Side-chain replacements in an antibody against a ricin B lectin domain

The target was a ricin B lectin domain-containing protein from Streptomyces sp. SID5473: MASDDETARAEDPPAVSGPPPASLPPDGYVRLRPVSAPQFCLTDGRVTDGRYTPLVAVQDLCSTVTPQATTLESLGGDSYRIVWHHPDYGKGCLKVLTEGTGRGLLEPWDDCTRSSRFHAELSGPPGGNTFVLRVDGQGCVGIRDGSPDAGAEAVMGRCTAADHQIFVIDPI

The starting antibody Fv, its heavy (H:) and light (L:) chains each numbered sequentially, was: VH: QVQLQQPGTELVKPGASVKLSCKASGYTFTFDEFHWVKQRPGQGLEWIGHIIWVTGKTNYNEKFKRMATLTVDKSSSTAYMQLSSLTSEDSAVYYCARNNDYWTFAFDYWGQGTSVTVSS VL: EIQMTQTTSSLSASLGDRVTISCRASQDLHERGNWYQQKPDGTVKLLIYYSYKLYSGVPSRFSGSGSGTDYSLTISNLEQEDIATYFCQQEVDIPHTFGGGTKLEIK

Folding the sequences together gives this model.
């Protein structure tokens, strides 16, 4: 009957500050790699059918392209801007498009005050580096159709915790 | 310092083709798009299509898809638009324009335009 | 295809005036409304992009605003060199359509 119960009665809640924070993404420059295809990094690219013409987030080979150097700029708690740092064109902050032909795509904007707030939620063991990226009212970042192909767009979708909606966030 | 140079005029007979040029100078970029825009006399601006400098990929306004062909020659830094099977409705000024603001996609530089006249 | 409508085709104003030119899109542009100036000699220049951003080298008397489907260009303290036709434009979807233009004249 070890199981159970003597220890429970002996313990009071800790009187100290709240619980330790959940695992957070790394500071500094990182890359965002979908678990469904971890050889790829999120970077800028064009929509495959060409209808929506501004640059958007796509997956492409980390080893053969220089992905946008990325930082996660804290907005407090688990909330961040996703910031891309282009060596020639400066920084762009990802914004989820909510209407029109680009609906659900993530577009870099040079006005970061209008960019989206991403909740980086740990998806794995404590201390790990895999996250779901959720935007209030817009769902979770994923790879369109779970595609294994270079050039597939990042898109918002209903949060399912499938591998194409989980990202390794690791230092460059 | 960025310049897009176009010839001033082209005279063409009905049914013929013309190849319009747009020579770019004063910059080096990886995501340039070259756009072509038509303006008939006294009328507004009509987008024809674009070509992505690095890849050669094109997109066209459906209205022009059967008559316009966009190409680039990287060695001469020149974009081209060939218009085929011309009629009098194709008499217009044709502008080339650049989209090189990586985050904003606006036509930040325009050529002077080429006036194409289709007449016998 | 996205329709861009400038209901005012011609506008007459005096030097020093403040004028506003309107443009409506048939669907949401995500604040990606652009404005261009075409001088009488045919020269075309970018004025405003992202609905509100002033392009480098454009005089500060030009400003833009708008969101969704409704966009406007404002010229404060009108000058003689502002005689031109003004076009709104979208680059959200192909074909990248322009408004019909608003011709500005100084009386």
């Amino acid at each position: 009957m070890a199981s159970d119960d003597e220890t429970a009665r002996a313990e009071d809640p800790p009187a100290v500050s709240g619980p330790p924070p959940a695992s957070l993404p790394p500071d500094g420059y990182v890359r965002l790699r979908p678990v469904s295809a971890p050889q790829f990094c999120l970077t800028d690219g064009r929509v495959t059918d060409g209808r929506y013409t501004p640059l958007v987030a796509v997956q492409d080979l980390c080893s053969t392209v220089t992905p946008q150097a990325t930082t996660l700029e804290s907005l407090g708690g688990d909330s961040y801007r996703i910031v891309w740092h282009h060596p020639d064109y400066g920084k762009g902050c990802l914004k989820v498009l909510t209407e029109g032909t680009g609906r659900g795509l993530l577009e870099p904007w040079d006005d970061c005050t209008r960019s989206s707030r991403f909740h980086a939620e740990l998806s794995g063991p404590p201390g790990g580096n895999t996250f779901v990226l959720r935007v209030d009212g817009q769902g979770c970042v994923g790879i369109r159709d779970g595609s294994p192909d270079a050039g597939a767009e990042a898109v918002m979708g209903r949060c399912t915790a499938a591998d194409h909606q989980i990202f390794v966030i690791d230092p460059i | 310092q960025v310049q897009l140079q176009q010839p001033g005029t082209e005279l063409v007979k009905p049914g013929a083709s013309v190849k319009l040029s747009c020579k770019a100078s004063g910059y080096t970029f990886t995501f340039d798009e070259f756009h072509w825009v038509k303006q008939r006399p006294g009328q507004g601006l009509e987008w024809i299509g674009h070509i992505i400098w690095v890849t050669g990929k094109t997109n066209y306004n459906e209205k022009f898809k059967r008559m316009a062909t966009l190409t680039v020659d990287k060695s001469s830094s020149t974009a081209y638009m060939q218009l085929s099977s011309l009629t009098s409705e194709d008499s217009a000024v044709y502008y080339c324009a650049r989209n090189n603001d990586y985050w904003t996609f606006a036509f930040d530089y325009w050529g002077q335009g080429t006036s194409v006249t289709v007449s016998s | 295809e996205i329709q861009m409508t400038q209901t005012t085709s011609s506008l007459s104003a005096s030097l020093g005036d403040r004028v506003t030119i309107s443009c409506r899109a048939s669907q949401d542009l995500h604040e990606r409304g652009n404005w261009y100036q075409q001088k009488p000699d045919g020269t075309v220049k970018l004025l405003i992009y992202y609905s509100y951003k002033l392009y480098s080298g454009v005089p500060s008397r030009f400003s833009g605003s708008g969101s969704g489907t409704d966009y406007s260009l404002t010229i404060s303290n009108l000058e003689q060199e502002d005689i031109a036709t003004y076009f709104c434009q979208q680059e959200v979807d192909i074909p990248h359509t322009f408004g019909g233009g608003t011709k500005l004249e100084i009386k």

All structures here were modeled, and every effect on binding is a prediction rather than a measurement.

In the first trial, once L:E31Y was introduced, the predicted interaction with the target weakened. In CDR-L1, L:Glu31 had formed a salt bridge with target Arg114. The variant could not be placed on the target with confidence, so its contacts were unknown, but a neutral tyrosine could not have preserved that charge pairing. The starting design remained the parent sequence, the best so far and the basis for the next replacement.

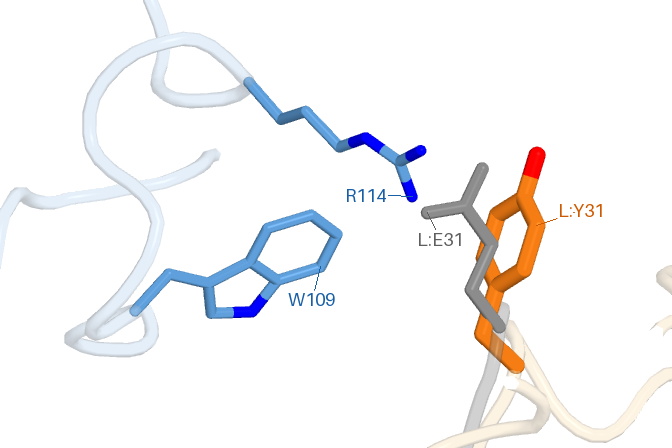
L:E31Y is shown with the old side chain in gray, the new one in orange, and target Trp109 and Arg114 in blue. The close-ups each come from a single predicted structure, whose polar contacts are dashed; the text counts only contacts that most of the models share.

The predicted affinity of the H:F105Q variant, set against the parent sequence, came out far ahead. In CDR-H3, glutamine rested against target Thr53 and Pro54, as phenylalanine had. Elsewhere, H:Phe31 met target Tyr89, H:Trp103 traded target Trp84 for Trp109, and L:Ile94 gained a hydrogen bond between its backbone and that of target Arg51, although H:Glu33 lost some packing against target Arg46. The slimmer, polar side chain may have let the surrounding loops settle more favorably. This variant became the parent sequence.

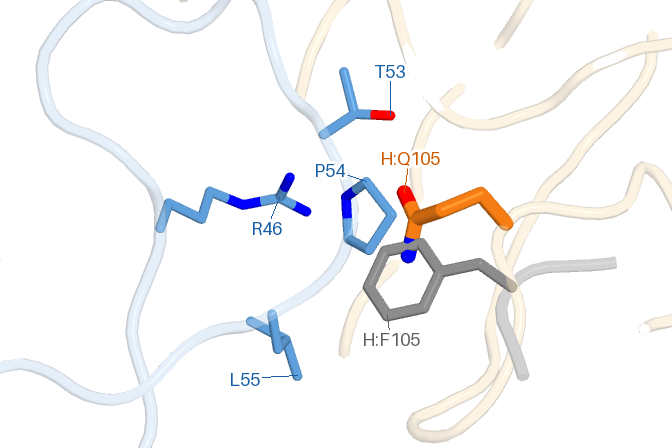
H:F105Q is shown beside target Arg46, Thr53, Pro54 and Leu55.

The L:R32W/L:S51A/L:I94Y variant was predicted to bind far less avidly than the parent sequence. L:Arg32 had lain against target Pro54 and paired with Glu107, L:Ile94 had engaged target Arg51, and L:Ser51 had lacked a consistent partner. Modeling gave no reliable arrangement for the new complex. Removing a salt bridge and adding two bulky rings were both plausible costs, which this trial alone could not separate.

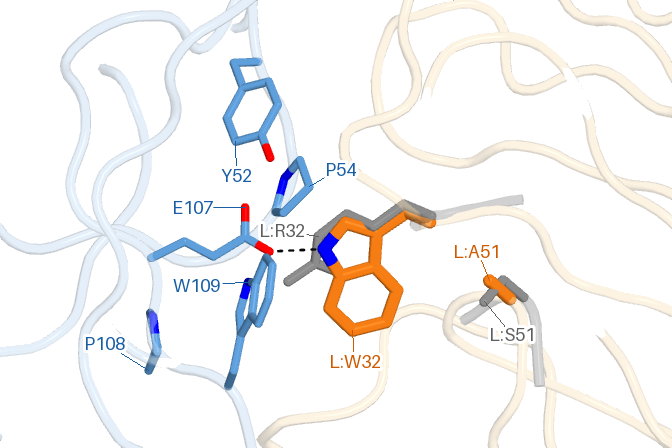
L:R32W/L:S51A is shown with target Tyr52, Pro54, Glu107, Pro108 and Trp109.

The L:H30W variant, set against the parent sequence, was modeled as a weaker binder. In CDR-L1, histidine had touched target Tyr52, Leu97 and Glu99 and hydrogen-bonded to the Glu99 backbone. Tryptophan kept all of this and also reached target Thr98, while L:Val92 gained a backbone hydrogen bond to target Thr53. The contacts did not explain the decline, a reminder that a larger footprint need not be a better one.

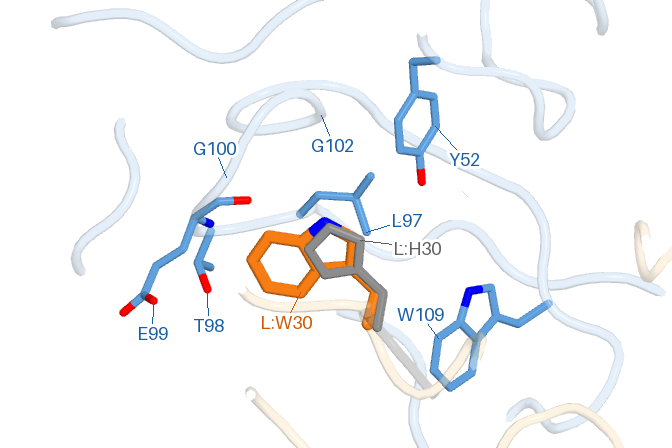
L:H30W is shown among target Tyr52, Leu97, Thr98 and Glu99.

Once H:T30V was introduced, the computed interaction weakened. Both threonine and valine at this CDR-H1 position only grazed target Tyr89, but H:Ile52 lost its contact with target Arg46. Exchanging a hydroxyl for a methyl group may have acted indirectly, through the shape of the loop, since the local contacts offered no explanation.

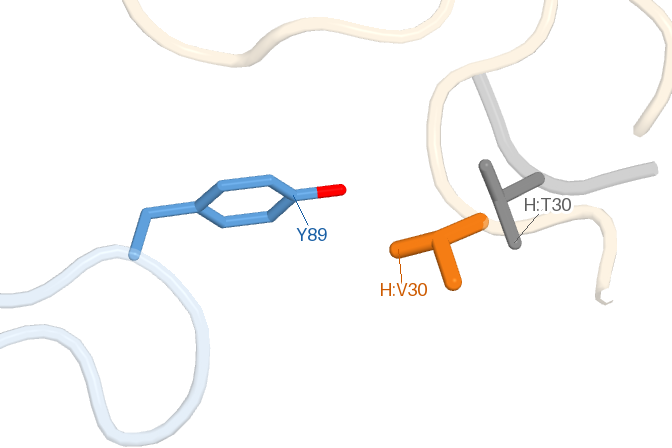
H:T30V is shown near target Tyr89.

The predicted affinity of the L:R32W variant came out far behind that of the parent sequence. This trial isolated one of the earlier three replacements and showed that it sufficed for a large loss. Again no dependable binding geometry emerged. Arginine had offered both a flexible stalk against target Pro54 and a positive tip for Glu107, a combination that a rigid, neutral indole probably could not match.

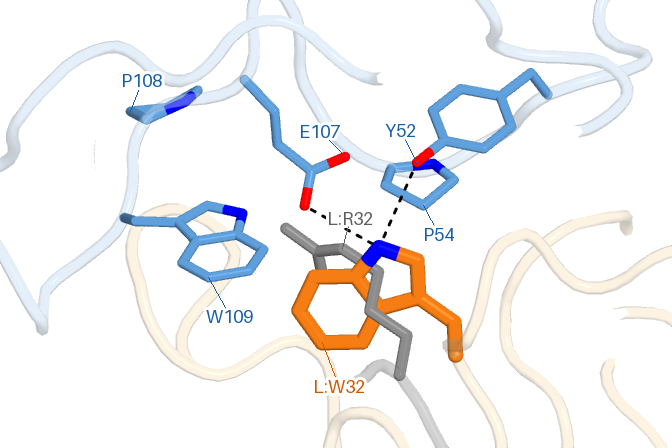
L:R32W is shown with target Tyr52, Pro54, Glu107, Pro108 and Trp109.

The H:F31W/H:Q105D/L:D93E variant was expected to bind far less avidly than the parent sequence. H:Phe31 had leaned on target Tyr89, whereas tryptophan only brushed target Arg46. H:Asp105 kept the contact with target Pro54 but not Thr53. In CDR-L3, L:Glu93 hydrogen-bonded to target Thr101 but lacked the aspartate's salt bridge to Arg51, so conserving a charge did not conserve its partner. H:Ile52 and H:Trp103 also lost contacts, and no single replacement could be blamed.

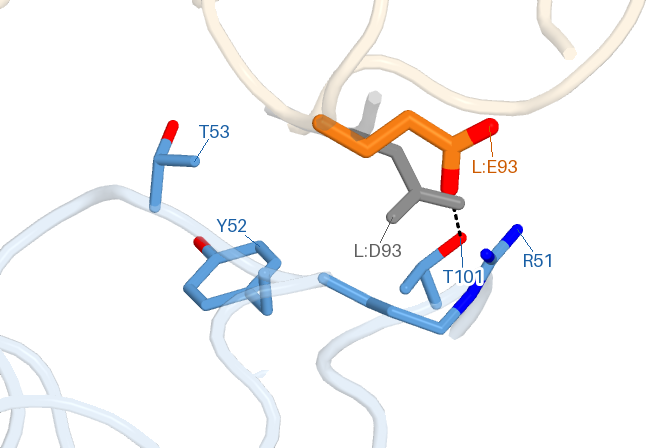
L:D93E is shown beside target Arg51, Tyr52, Thr53 and Thr101.

Compared with the parent sequence, the H:Y102D variant was a weaker predicted binder. In CDR-H3, tyrosine had hydrogen-bonded to target Asp44 and nestled among Leu55, His86, Tyr89 and Pro108. Aspartate made none of these contacts and sat near target Asp110. H:Trp103 took over the packing against target Asp44 and Leu55 while leaving Asp110. With the missing ring partly compensated, repulsion between the two carboxylates was a plausible source of the penalty.

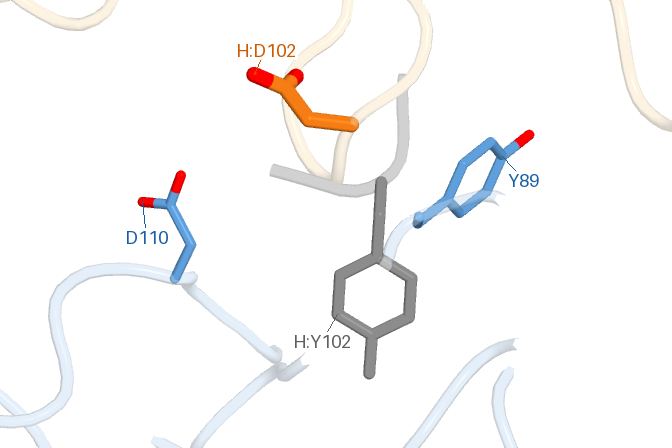
H:Y102D is shown with target Tyr89 and Asp110, the old binder overlaid on the new pose.

Once H:Q105V/L:D28N/L:V92M was introduced, the modeled interaction weakened sharply. The short, branched H:Val105 lost glutamine's hold on target Thr53 and Pro54. By contrast, L:Asn28 still touched target Glu99, and L:Met92 retained both the contact with target Tyr52 and the backbone hydrogen bond to Thr53. Some packing against target Arg46, Arg51 and Tyr89 disappeared elsewhere. The contacts pointed toward H:Q105V, although it was not tested alone.

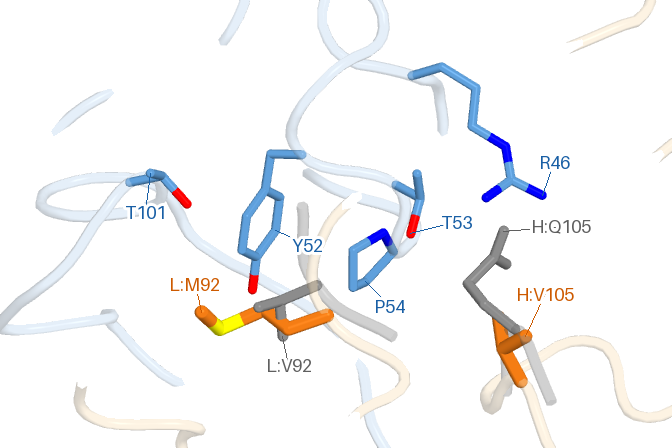
L:V92M/H:Q105V is shown with target Arg46, Tyr52, Thr53, Pro54 and Thr101.

The computed affinity of the H:F31D/H:E33D/L:V92L variant fell far behind that of the parent sequence. H:Asp31 gave up the aromatic contact with target Tyr89 and scarcely reached Arg46, while H:Asp33 preserved the salt bridge to that arginine. L:Leu92 stayed against target Tyr52 but lost the backbone hydrogen bond with Thr53. Either loss could have mattered, and the latter showed how changing side chains can disturb a main-chain interaction.

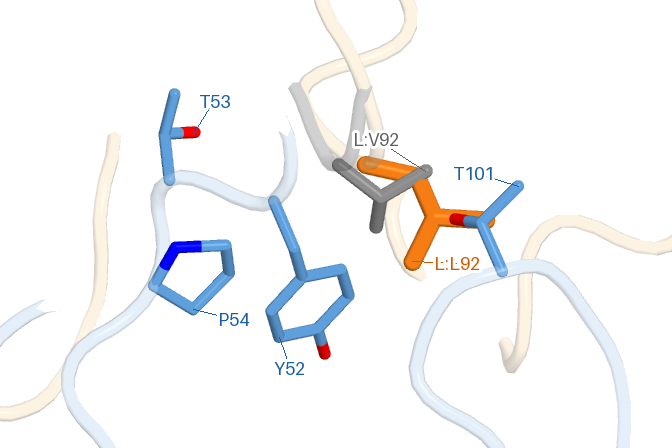
L:V92L is shown beside target Tyr52, Thr53, Pro54 and Thr101.

The H:E33T variant was predicted to bind much less avidly than the parent sequence. In CDR-H1, glutamate had formed the salt bridge with target Arg46, whereas the short, neutral threonine touched target Thr53 instead. The antibody shifted on the target: H:Phe31 moved from target Tyr89 to Arg46, H:His50 and H:Ile52 met target Gly50, and H:Tyr102 lost its hydrogen bond to target Asp44. This suggested that the salt bridge had helped set the orientation of the whole binder.

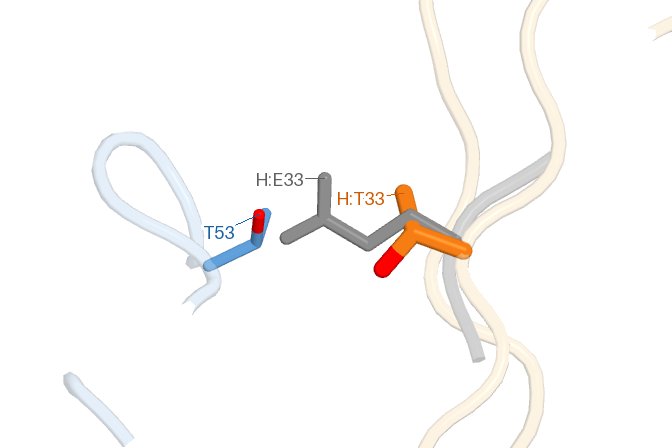
H:E33T is shown with target Thr53, the old binder overlaid on the new pose.

The H:I52V/L:Q27L/L:D28E variant was modeled as a roughly equivalent binder to the parent sequence. In CDR-H2, the shorter H:Val52 no longer reached target Arg46. L:Leu27 remained at the fringe near target Thr101, and L:Glu28 still touched target Glu99, with their negative charges close together. H:Gln105 gained a hydrogen bond to target Thr53 while leaving Pro54. These effects were apparently small or offsetting, and the replacements were not kept.

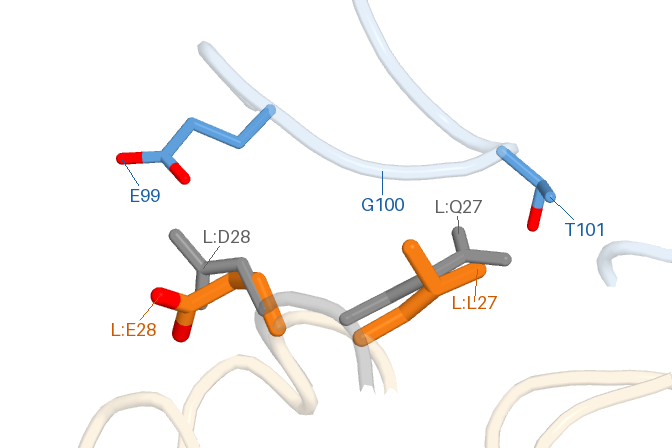
L:D28E/L:Q27L is shown near target Glu99, Gly100 and Thr101.

Once H:I52V/L:R32G/L:Y50W was introduced, the predicted interaction weakened greatly, and the complex could not be modeled with confidence. Glycine removed the side chain that had paired with target Glu107. In CDR-L2, L:Tyr50 had rested on target Trp109 and hydrogen-bonded to Lys95, and tryptophan lacked its hydroxyl. Because H:I52V had been tolerated in the preceding combination, the light-chain replacements seemed the likelier causes, in keeping with the earlier sensitivity of L:Arg32.

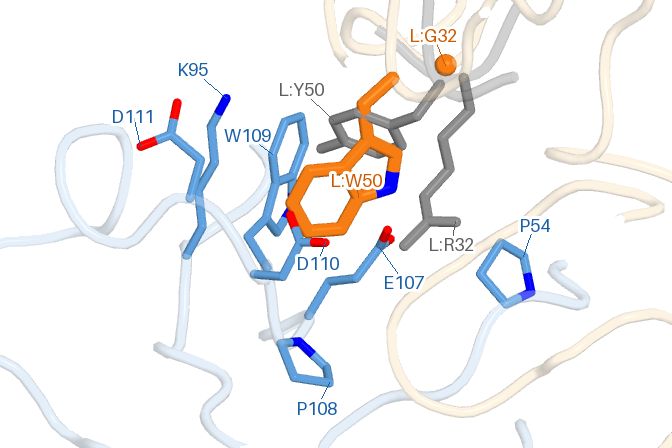
L:Y50W/L:R32G is shown with target Pro54, Lys95, Glu107, Trp109 and Asp110.

The predicted affinity of the H:N100T/L:H30N/L:D93L variant, set against the parent sequence, came out ahead. H:Thr100 just reached target Tyr89, where asparagine had made no lasting contact. L:Asn30 touched less of the target than histidine but kept Leu97 and the hydrogen bond to the Glu99 backbone. L:Leu93 exchanged the salt bridge with target Arg51 for packing against Arg51 and Tyr52, while retaining Thr101. H:Trp103 gained target Trp84 and His86 at the expense of Trp109. The new packing may have outweighed the lost contacts and the approach of H:Asp101 to target Asp110, but the credit could not be divided. All three replacements entered the parent sequence.

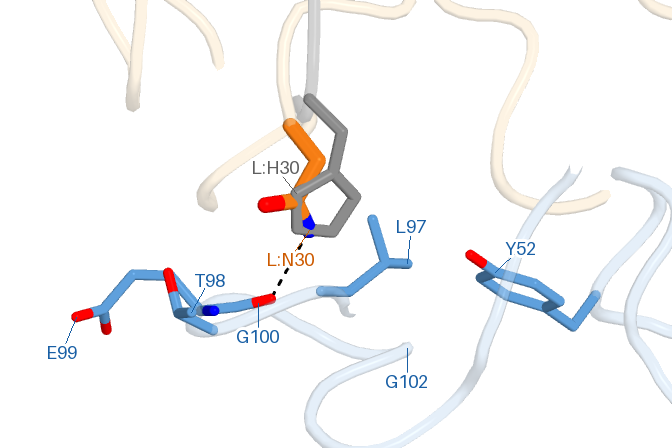
L:H30N is shown among target Tyr52, Leu97, Thr98 and Glu99.

The H:Y102K variant was expected to bind about as well as the new parent sequence. Lysine only skimmed target Tyr89, giving up tyrosine's contacts with Asp44, Leu55 and His86. H:Trp103 again filled in against target Asp44 and Leu55, though it lost its Lys91 contact and its hydrogen bond to the Tyr89 backbone, and H:Gln105 gained a hydrogen bond to target Arg46. The ring thus appeared replaceable, and a positive charge probably suited this acidic neighborhood better than aspartate had. The parent sequence kept tyrosine.

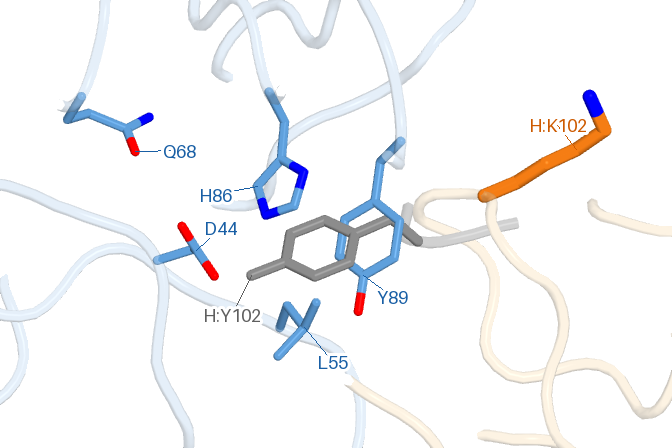
H:Y102K is shown with target Asp44, Leu55, Gln68, His86 and Tyr89.

The L:Y49H variant, set against the parent sequence, was predicted to be an about equivalent binder. This framework tyrosine had hydrogen-bonded to target Asp110, whereas histidine found no stable partner. Meanwhile H:Trp103 and H:Thr104 met target Trp109, H:Gln105 regained target Pro54, and H:Asp101 no longer lay close to target Asp110, but H:Trp103 left target Trp84 and His86. The lost hydrogen bond was presumably minor or compensated, and the replacement was not adopted.

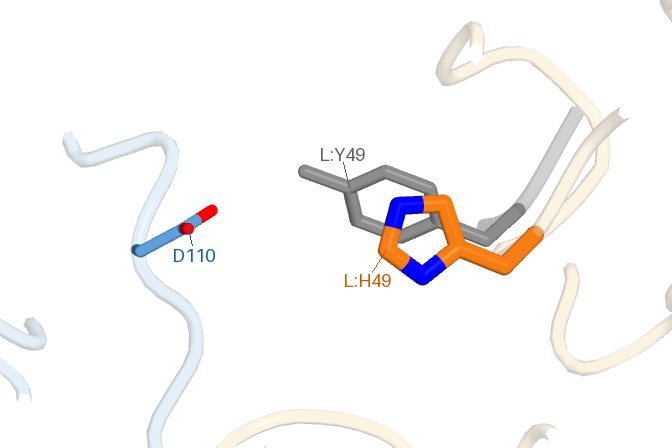
L:Y49H is shown near target Asp110.

The best design overall carried H:N100T/H:F105Q/L:H30N/L:D93L, had a confidently modeled interface, and was predicted to bind far better than the start. Its sequence was: VH: QVQLQQPGTELVKPGASVKLSCKASGYTFTFDEFHWVKQRPGQGLEWIGHIIWVTGKTNYNEKFKRMATLTVDKSSSTAYMQLSSLTSEDSAVYYCARNTDYWTQAFDYWGQGTSVTVSS VL: EIQMTQTTSSLSASLGDRVTISCRASQDLNERGNWYQQKPDGTVKLLIYYSYKLYSGVPSRFSGSGSGTDYSLTISNLEQEDIATYFCQQEVLIPHTFGGGTKLEIK

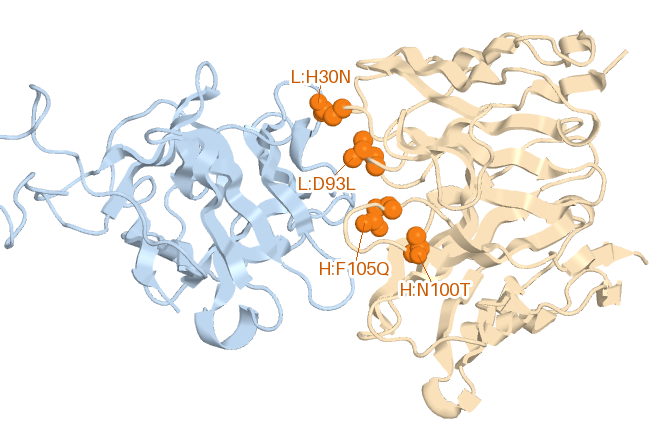
The whole final complex is shown with the target in pale blue, the binder in pale orange, and the side chains that differ from the start as orange spheres.

Taken together, the predictions favored keeping three charge pairs: H:Glu33 with target Arg46, L:Glu31 with target Arg114, and L:Arg32 with target Glu107. The large aromatic H:Trp103, never itself replaced, carried much of the packing around target His86, Lys91 and Pro108, while the backbones of L:Val92 and L:Ile94 bonded to target Thr53 and Arg51. The clearest gain came from a slender, neutral, polar glutamine at H:105. Leucine at L:93, asparagine at L:30 and threonine at H:100 were favored as a set, and H:102 accepted tyrosine or lysine. The predictions disfavored tryptophan at L:30, valine at H:30, aspartate at H:102, the combinations that put aspartate or valine at H:105 or replaced H:Phe31, and every tested removal of a charge from those three pairs.